The target was the bacterial transcription-repair coupling factor.

Target sequence: MLVHSVLFWLRPDLSPADRNAFRAGLESLRAAKTVESLYIGCPAPTPDRPVIDRSYAFALTIVFKDVAAHDAYQVDPLHLAFVENHKAKWTRVQIYDAA

Starting minibinder sequence: SVDKAVRVGMRVLEDYEKNGVGSEAKGQEFRKAAKRLAAEAEEEDVKQAARDVVKAIEDFIGSGLTSEEKAEELYKKIVALRRALAKYEPFFI

Here is the predicted structure of the unmutated complex.
Amino acid sequence: MLVHSVLFWLRPDLSPADRNAFRAGLESLRAAKTVESLYIGCPAPTPDRPVIDRSYAFALTIVFKDVAAHDAYQVDPLHLAFVENHKAKWTRVQIYDAA
Amino acid sequence: SVDKAVRVGMRVLEDYEKNGVGSEAKGQEFRKAAKRLAAEAEEEDVKQAARDVVKAIEDFIGSGLTSEEKAEELYKKIVALRRALAKYEPFFI
């Protein structure tokens, strides 16, 4: 099992329509062939604490069966299209891969 | 763009999977894009991965775009190229 976590920081000048398109783009990744499960969130309304980073706009969590499934995702046309269509919207990404 | 080259390569393999044969036009388009990347990339590991893709697509074209063995080798080389590119592209996810 490989857990692929991506945090996105977005341009502050994005319109509501642009943000909605970004979220829909993240949802479309669920259809990629090797994705076992996919979760999308924003900073949760938990109590504010110094150890909680709420500065990101979206969190994407994907579960893959193994590294080979992650490799297939990296070249999946749906993933490649998402990156091409939306990469101009983010200013920073942070990735955590855990197995 | 670099992502576009990988996308064209995956489309050649999609055509093979769907039709039992790849598109000659898409195969040649991909070959040219991979050759350009091999010549123009700054990083040696990207250049080498691109050269490996060139060899794999030429072998697949040479089989008439019908060999499953050549298609599998092409896939492996496209994945290796994507891995190499990701090391130098902060927008890859």

Every structure and binding effect described here came from computational prediction, and none was measured.

Step 1 changed binder arginine 82 to alanine, and predicted affinity stayed flat. From helix 4, Arg82 had hydrogen-bonded to the backbone of target Gln74 and rested against target Gln74 and Val75. Alanine only grazed Val75. The long side chain and its hydrogen bond therefore seemed dispensable in this setting, and the starting sequence remained the best design so far.

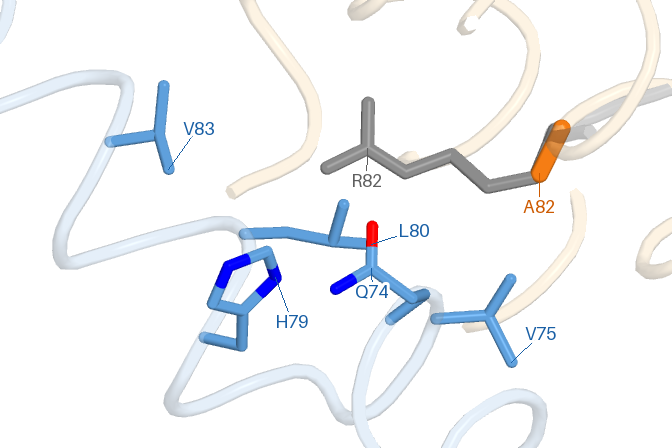
Binder arginine 82 to alanine, with the old side chain in gray, the new one in orange, and target Gln74, Val75, His79, Leu80 and Val83 in blue. These views use one predicted model apiece and draw its polar contacts as dashes; the text goes by what most predictions agree on, which may be fewer bonds.

When step 2 changed binder arginine 7 to valine, predicted binding stayed put. Both side chains lay against target Leu80 from helix 1, which suggested that this contact needed only hydrocarbon, whether from a valine or the stem of an arginine. Binder Tyr75 also lost its contact with target Val75 at no evident cost. The substitution was not kept.

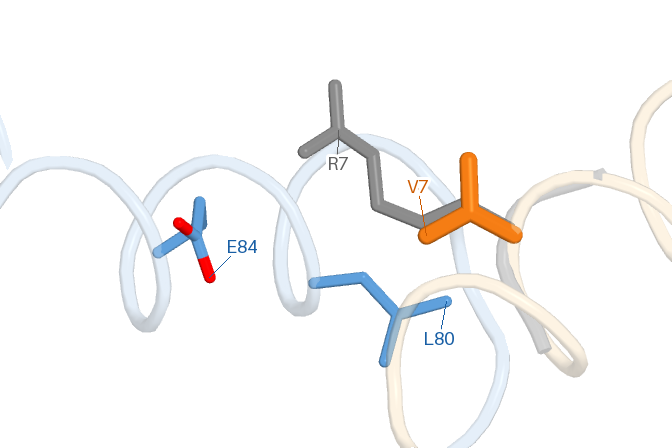
Binder arginine 7 to valine, with target Leu80 and Glu84.

In step 3, binder isoleucine 78 to glutamine was expected to weaken binding greatly. Ile78, on helix 4, had only brushed target Val75, yet the variant could not be placed reliably on the target. So light a contact hardly explained the loss. Possibly the nonpolar side chain also supported the binder's own helix packing, which a polar amide would do poorly. Ile78 stayed.

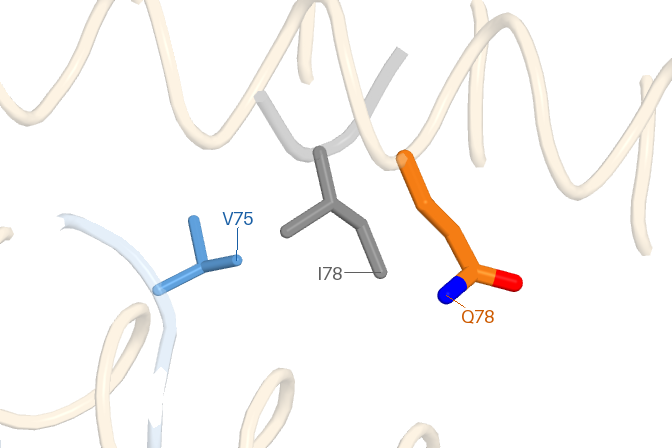
Binder isoleucine 78 to glutamine, overlaid on the earlier design's pose, with target Val75.

Step 4 set binder phenylalanine 91 to tyrosine against the best design so far, and predicted binding was equivalent. Either ring, carried on the binder's C-terminal loop, leaned on target Trp90. The added hydroxyl apparently offered nothing useful, and Phe91 was retained.

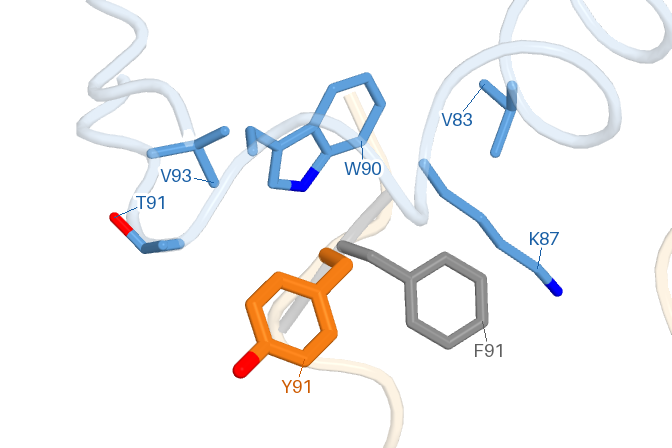
Binder phenylalanine 91 to tyrosine, with target Val83, Lys87, Trp90, Thr91 and Val93.

Step 5 looked at binder glutamate 14 to aspartate, and the predicted call was no real effect on binding. Glu14, on helix 1, had just reached target Pro77, while the shorter aspartate kept the charge but had no consistent partner on the target. There was probably little to lose, and the substitution was set aside.

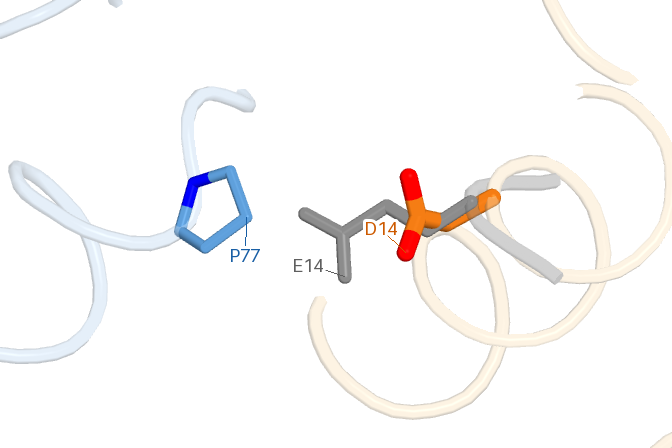
Binder glutamate 14 to aspartate, with target Pro77.

For step 6, binder methionine 10 to leucine, the predicted outcome was a loss of affinity. Met10 had extended from helix 1 onto target Val75, and with leucine the binding arrangement became uncertain. Since both residues are hydrophobic, the position probably depended on the reach and flexibility of an unbranched chain. Met10 was kept.

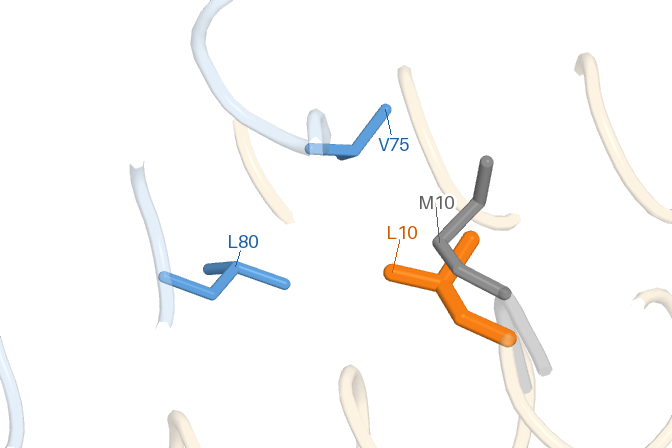
Binder methionine 10 to leucine, with target Val75 and Leu80.

Step 7 changed binder phenylalanine 91 to threonine, and computed affinity came out level. The small polar residue gave up the loop's contact with target Trp90 and settled against target Lys87. One contact may have compensated for the other, so an aromatic ring did not appear essential here in the starting design. That design remained the best so far.

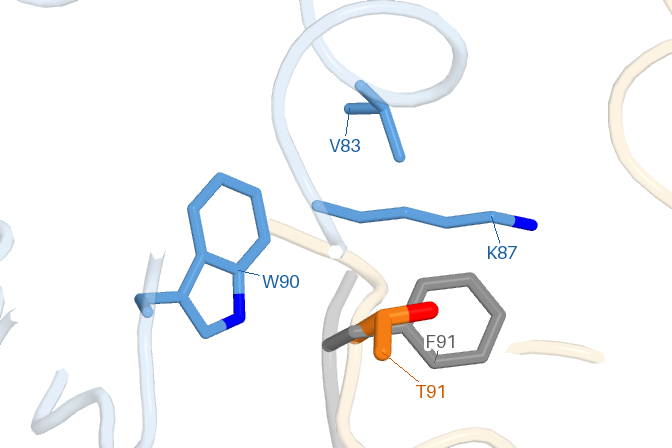
Binder phenylalanine 91 to threonine, with target Val83, Lys87 and Trp90.

When step 8 changed binder tyrosine 75 to alanine, predicted binding went down sharply. The helix 4 ring had lain against target Val75, and without it no dependable complex emerged. That contact had vanished harmlessly in step 2, so its loss alone was an unlikely cause. The ring's bulk may instead have helped hold the binder's helices in shape. Tyr75 stayed.

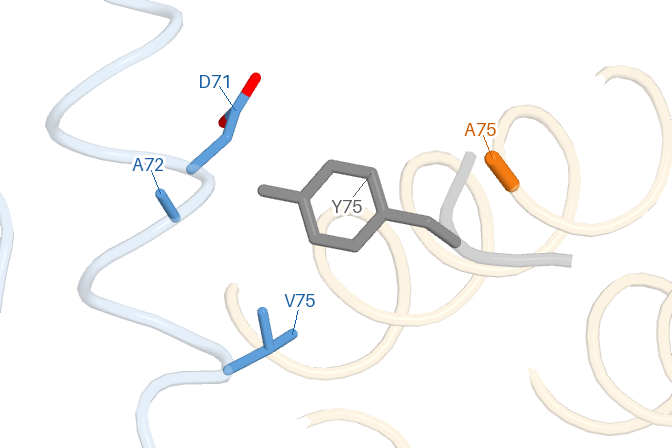
Binder tyrosine 75 to alanine, overlaid on the earlier design's pose, with target Asp71, Ala72 and Val75.

In step 9, binder aspartate 3 to leucine was expected to improve binding. Near the start of helix 1, Asp3 had held a negative charge close to that of target Glu84. Leucine instead nestled against target Val83, Glu84 and Lys87, plausibly relieving the repulsion while covering the valine and the hydrocarbon stems of the two charged residues. Binder Arg7 gained contacts with target Pro77 and Ala81, and binder Met10 with Pro77, while binder Tyr75 left target Val75. The Leu3 variant became the best design so far.

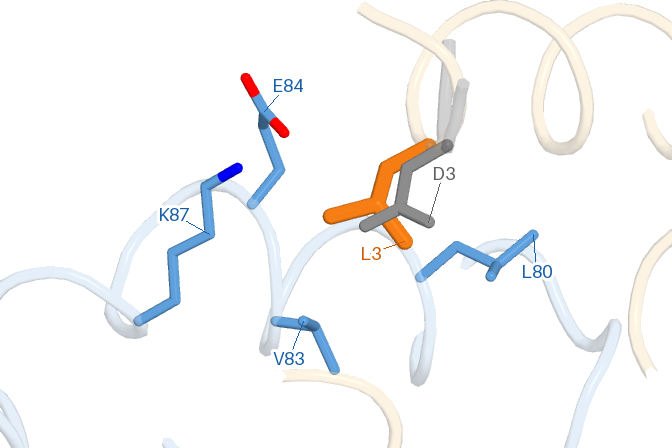
Binder aspartate 3 to leucine, with target Leu80, Val83, Glu84 and Lys87.

Step 10 compared binder glutamate 17 to valine with that new best, and predicted binding was far weaker. Glu17, further along helix 1, had formed a salt bridge with target Lys33. A short, uncharged valine could not replace it, and the variant had no trustworthy placement. The charge pair may have anchored this end of the helix, and Glu17 was retained.

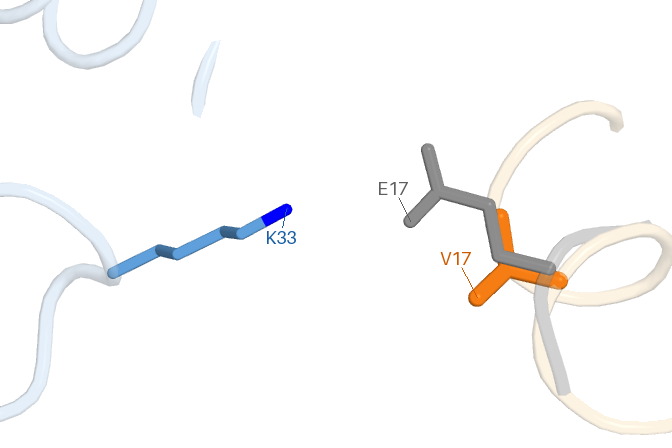
Binder glutamate 17 to valine, with target Lys33.

Step 11 looked at binder isoleucine 93 to valine, and the predicted call was greatly enhanced binding. At the tip of the C-terminal loop, Ile93 had made backbone hydrogen bonds to target His4 and Gln74 and sat among target Val6, Phe8, His79, Phe82, Val83, Trp90, Val93 and Ile95. Valine, one carbon smaller, kept the His4 bond and the contacts with target Val6, Phe8, Trp90, Val93 and Ile95, most of them on strands. It gave up the rest, and binder Arg7 lost target Ala81.

These lost contacts did not explain the gain, although the smaller residue may have fitted the hydrophobic pocket with less strain. Binder Val93 was carried forward with Leu3.

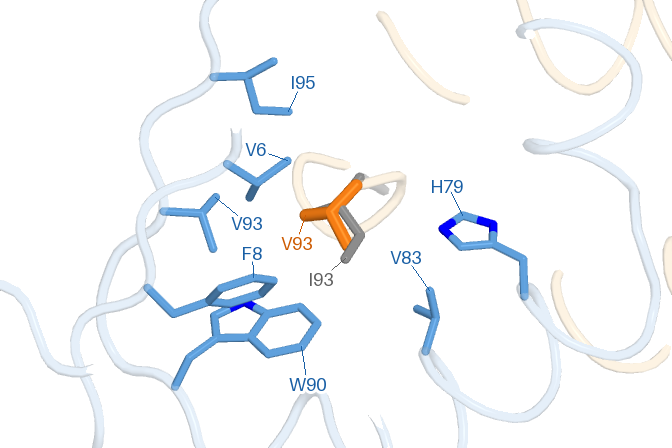
Binder isoleucine 93 to valine, with target Val6, Phe8, His79, Val83, Trp90, Val93 and Ile95.

For step 12, binder phenylalanine 92 to tyrosine, the predicted outcome was a large loss of affinity. In the loop, Phe92 had skimmed target Gln74, Leu80 and Ile95, whereas tyrosine skimmed target Val83 and Ile95. Binder Arg82 and Val93 gained hydrogen bonds to target Gln74, and binder Phe91 reached target Trp90. However, binder Leu3 came off target Glu84 and Lys87, and Arg82 lost the salt bridge it had by then formed with target Asp71. Accommodating the hydroxyl may have disturbed the wider interface. Phe92 stayed.

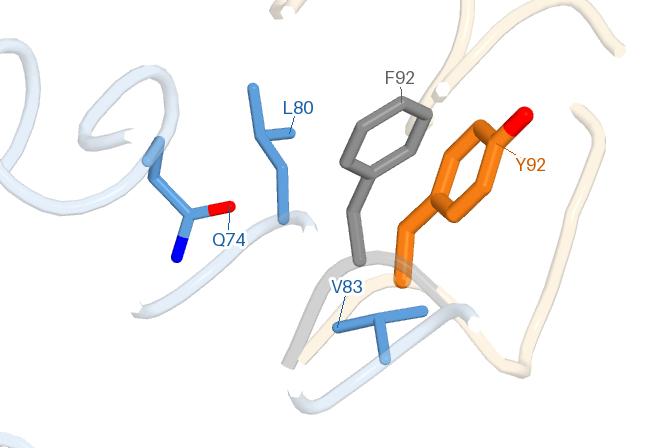
Binder phenylalanine 92 to tyrosine, with target Gln74, Leu80 and Val83.

Step 13 changed binder arginine 11 to tryptophan, and predicted affinity was essentially flat. Both residues met target Pro77 from helix 1, and binder Arg7 regained target Ala81. The large ring found no additional partner, suggesting that extra bulk had little to offer here. It was not adopted.

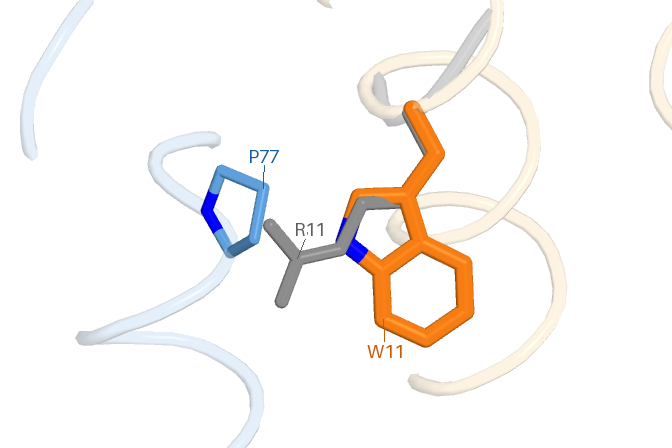
Binder arginine 11 to tryptophan, with target Pro77.

When step 14 changed binder phenylalanine 91 to isoleucine, predicted binding fell steeply. In the best design so far, this loop residue lay across target Val83 and Lys87, and isoleucine kept only Lys87. Binder Leu3 also lost Lys87, and the salt bridge from binder Glu17 to target Lys33 broke. Threonine, similarly branched and ringless, had been tolerated in step 7, so the ring may have become important only after positions 3 and 93 changed. Phe91 was kept.

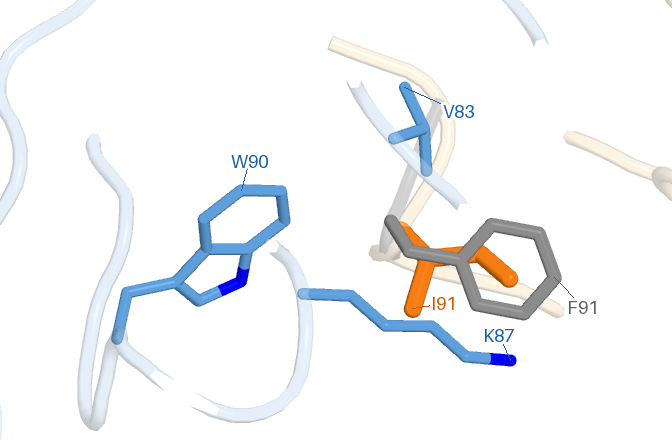
Binder phenylalanine 91 to isoleucine, with target Val83, Lys87 and Trp90.

In step 15, binder arginine 82 to aspartate was expected to weaken binding severely. Aspartate still touched target Val75 but lost the contact with target Gln74 and the salt bridge to target Asp71. Binder Leu3, Val6 and Arg7 parted from target Lys87, Val75 and Glu84, respectively, although new contacts appeared, including a hydrogen bond from binder Ser1 to Glu84. Alanine had been harmless here, albeit in the starting design, so placing a negative charge near Asp71 seemed a likelier cause than removing arginine alone. The substitution was dropped.

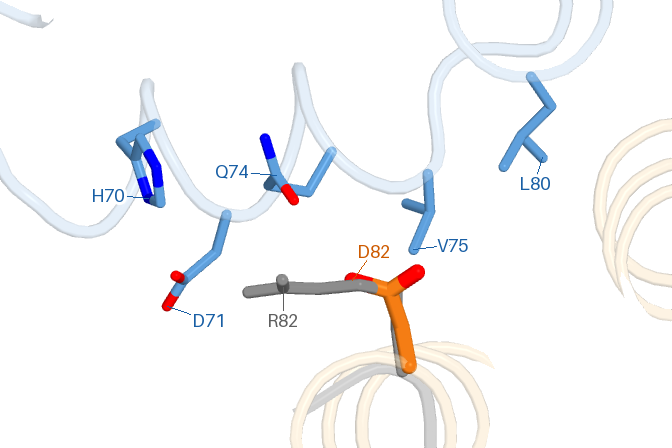
Binder arginine 82 to aspartate, with target His70, Asp71, Gln74, Val75 and Leu80.

Step 16 weighed binder methionine 10 to tyrosine against the best design so far, and modelled binding was much weaker. Met10 had spanned target Val75 and Pro77, while the tyrosine variant found no well-defined position on the target. Together with the leucine result, this suggested a space that suited a slender, flexible chain better than a branch or a rigid ring. Met10 again stayed.

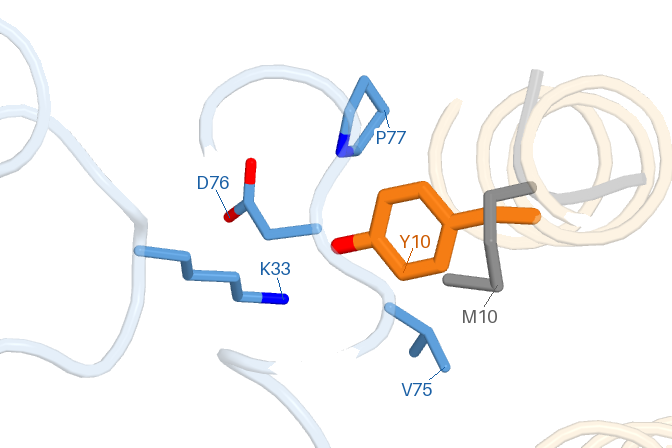
Binder methionine 10 to tyrosine, with target Lys33, Val75, Asp76 and Pro77.

Step 17 looked at binder glutamate 17 to methionine, and the predicted call was greatly reduced binding. The salt bridge to target Lys33 disappeared, and methionine made no lasting contact in its place. Binder Leu3 lost target Glu84 and Lys87, and binder Val6 lost target Val75, despite gains at binder Ser1, Arg7 and Arg82. Unlike valine, methionine is long and comfortable in a helix, so the missing charge was the simplest explanation for both losses. Glu17 was kept.

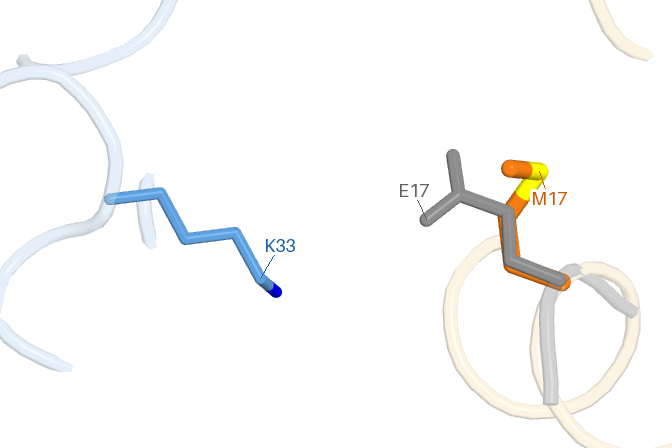
Binder glutamate 17 to methionine, with target Lys33.

For step 18, binder isoleucine 78 to lysine, the predicted outcome was a large drop in affinity. Ile78 by then sat against target Val75, whereas lysine held no stable contact and the binder shifted. Binder Lys4 moved onto target Val75 and binder Arg7 onto target Asp71 and Gln74, while binder Leu3 left target Lys87 and binder Val6 left target Val75 and Leu80. As with glutamine, a polar group seemed to disrupt a hydrophobic cluster, and the substitution was not kept.

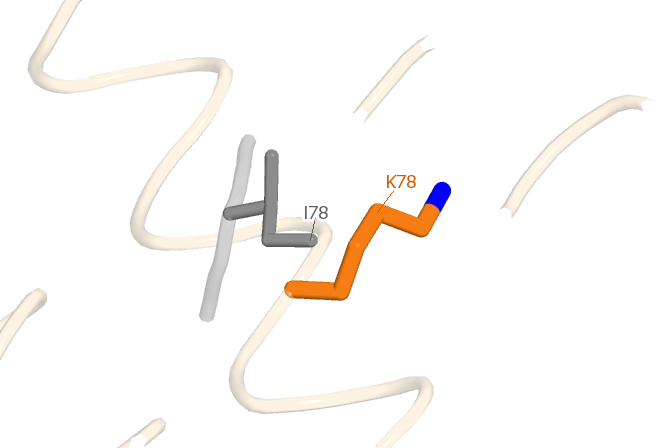
Binder isoleucine 78 to lysine, with the old binder overlaid on the new pose and no target residue near enough to be drawn.

The best design overall combined aspartate 3 to leucine with isoleucine 93 to valine. It was predicted to bind far better than the start, and its interface was modelled with confidence.

Final sequence: SVLKAVRVGMRVLEDYEKNGVGSEAKGQEFRKAAKRLAAEAEEEDVKQAARDVVKAIEDFIGSGLTSEEKAEELYKKIVALRRALAKYEPFFV

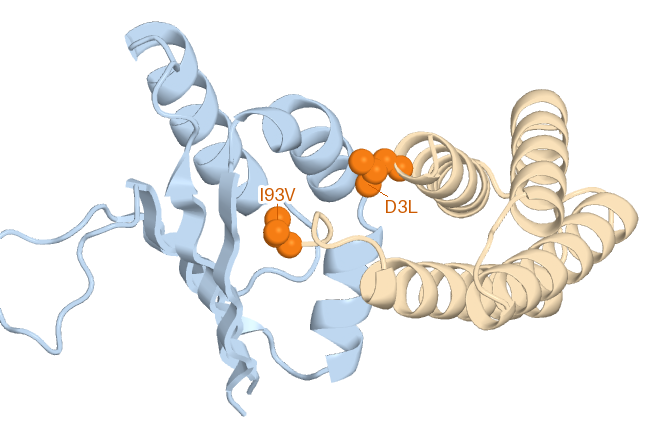
The whole final complex, with the target in pale blue, the binder in pale orange and the side chains that differ from the start as orange spheres.

The predictions favored a binder that covered the target's helical surface around Val75, Pro77, Leu80 and Val83 and tucked its last residue into the pocket lined by target Val6, Phe8, Trp90, Val93 and Ile95. At binder position 93, valine suited that pocket much better than isoleucine, with its backbone bonded to target His4. At binder position 3, leucine was preferred to an acid beside target Glu84. The predictions also favored keeping the binder's flexible Met10, nonpolar Ile78, bulky Tyr75 and, in the improved design, Phe91 and Phe92, even where direct contact was light.

Around this hydrophobic center, the modelled interface paired opposite charges: binder Glu17 with target Lys33, binder Arg82 and Arg83 with target Asp71, and binder Lys4 and Arg7 with target Glu84. The evidence was strongest for Glu17, while Lys4 and Arg83 were never varied, and binder positions 7, 11 and 14 each tolerated the one substitution tried. On the binder, the predictions argued against acids at 3 or 82, uncharged residues at 17, polar residues at 78, leucine or tyrosine at 10, truncation at 75, isoleucine at 91 and an added hydroxyl at 92.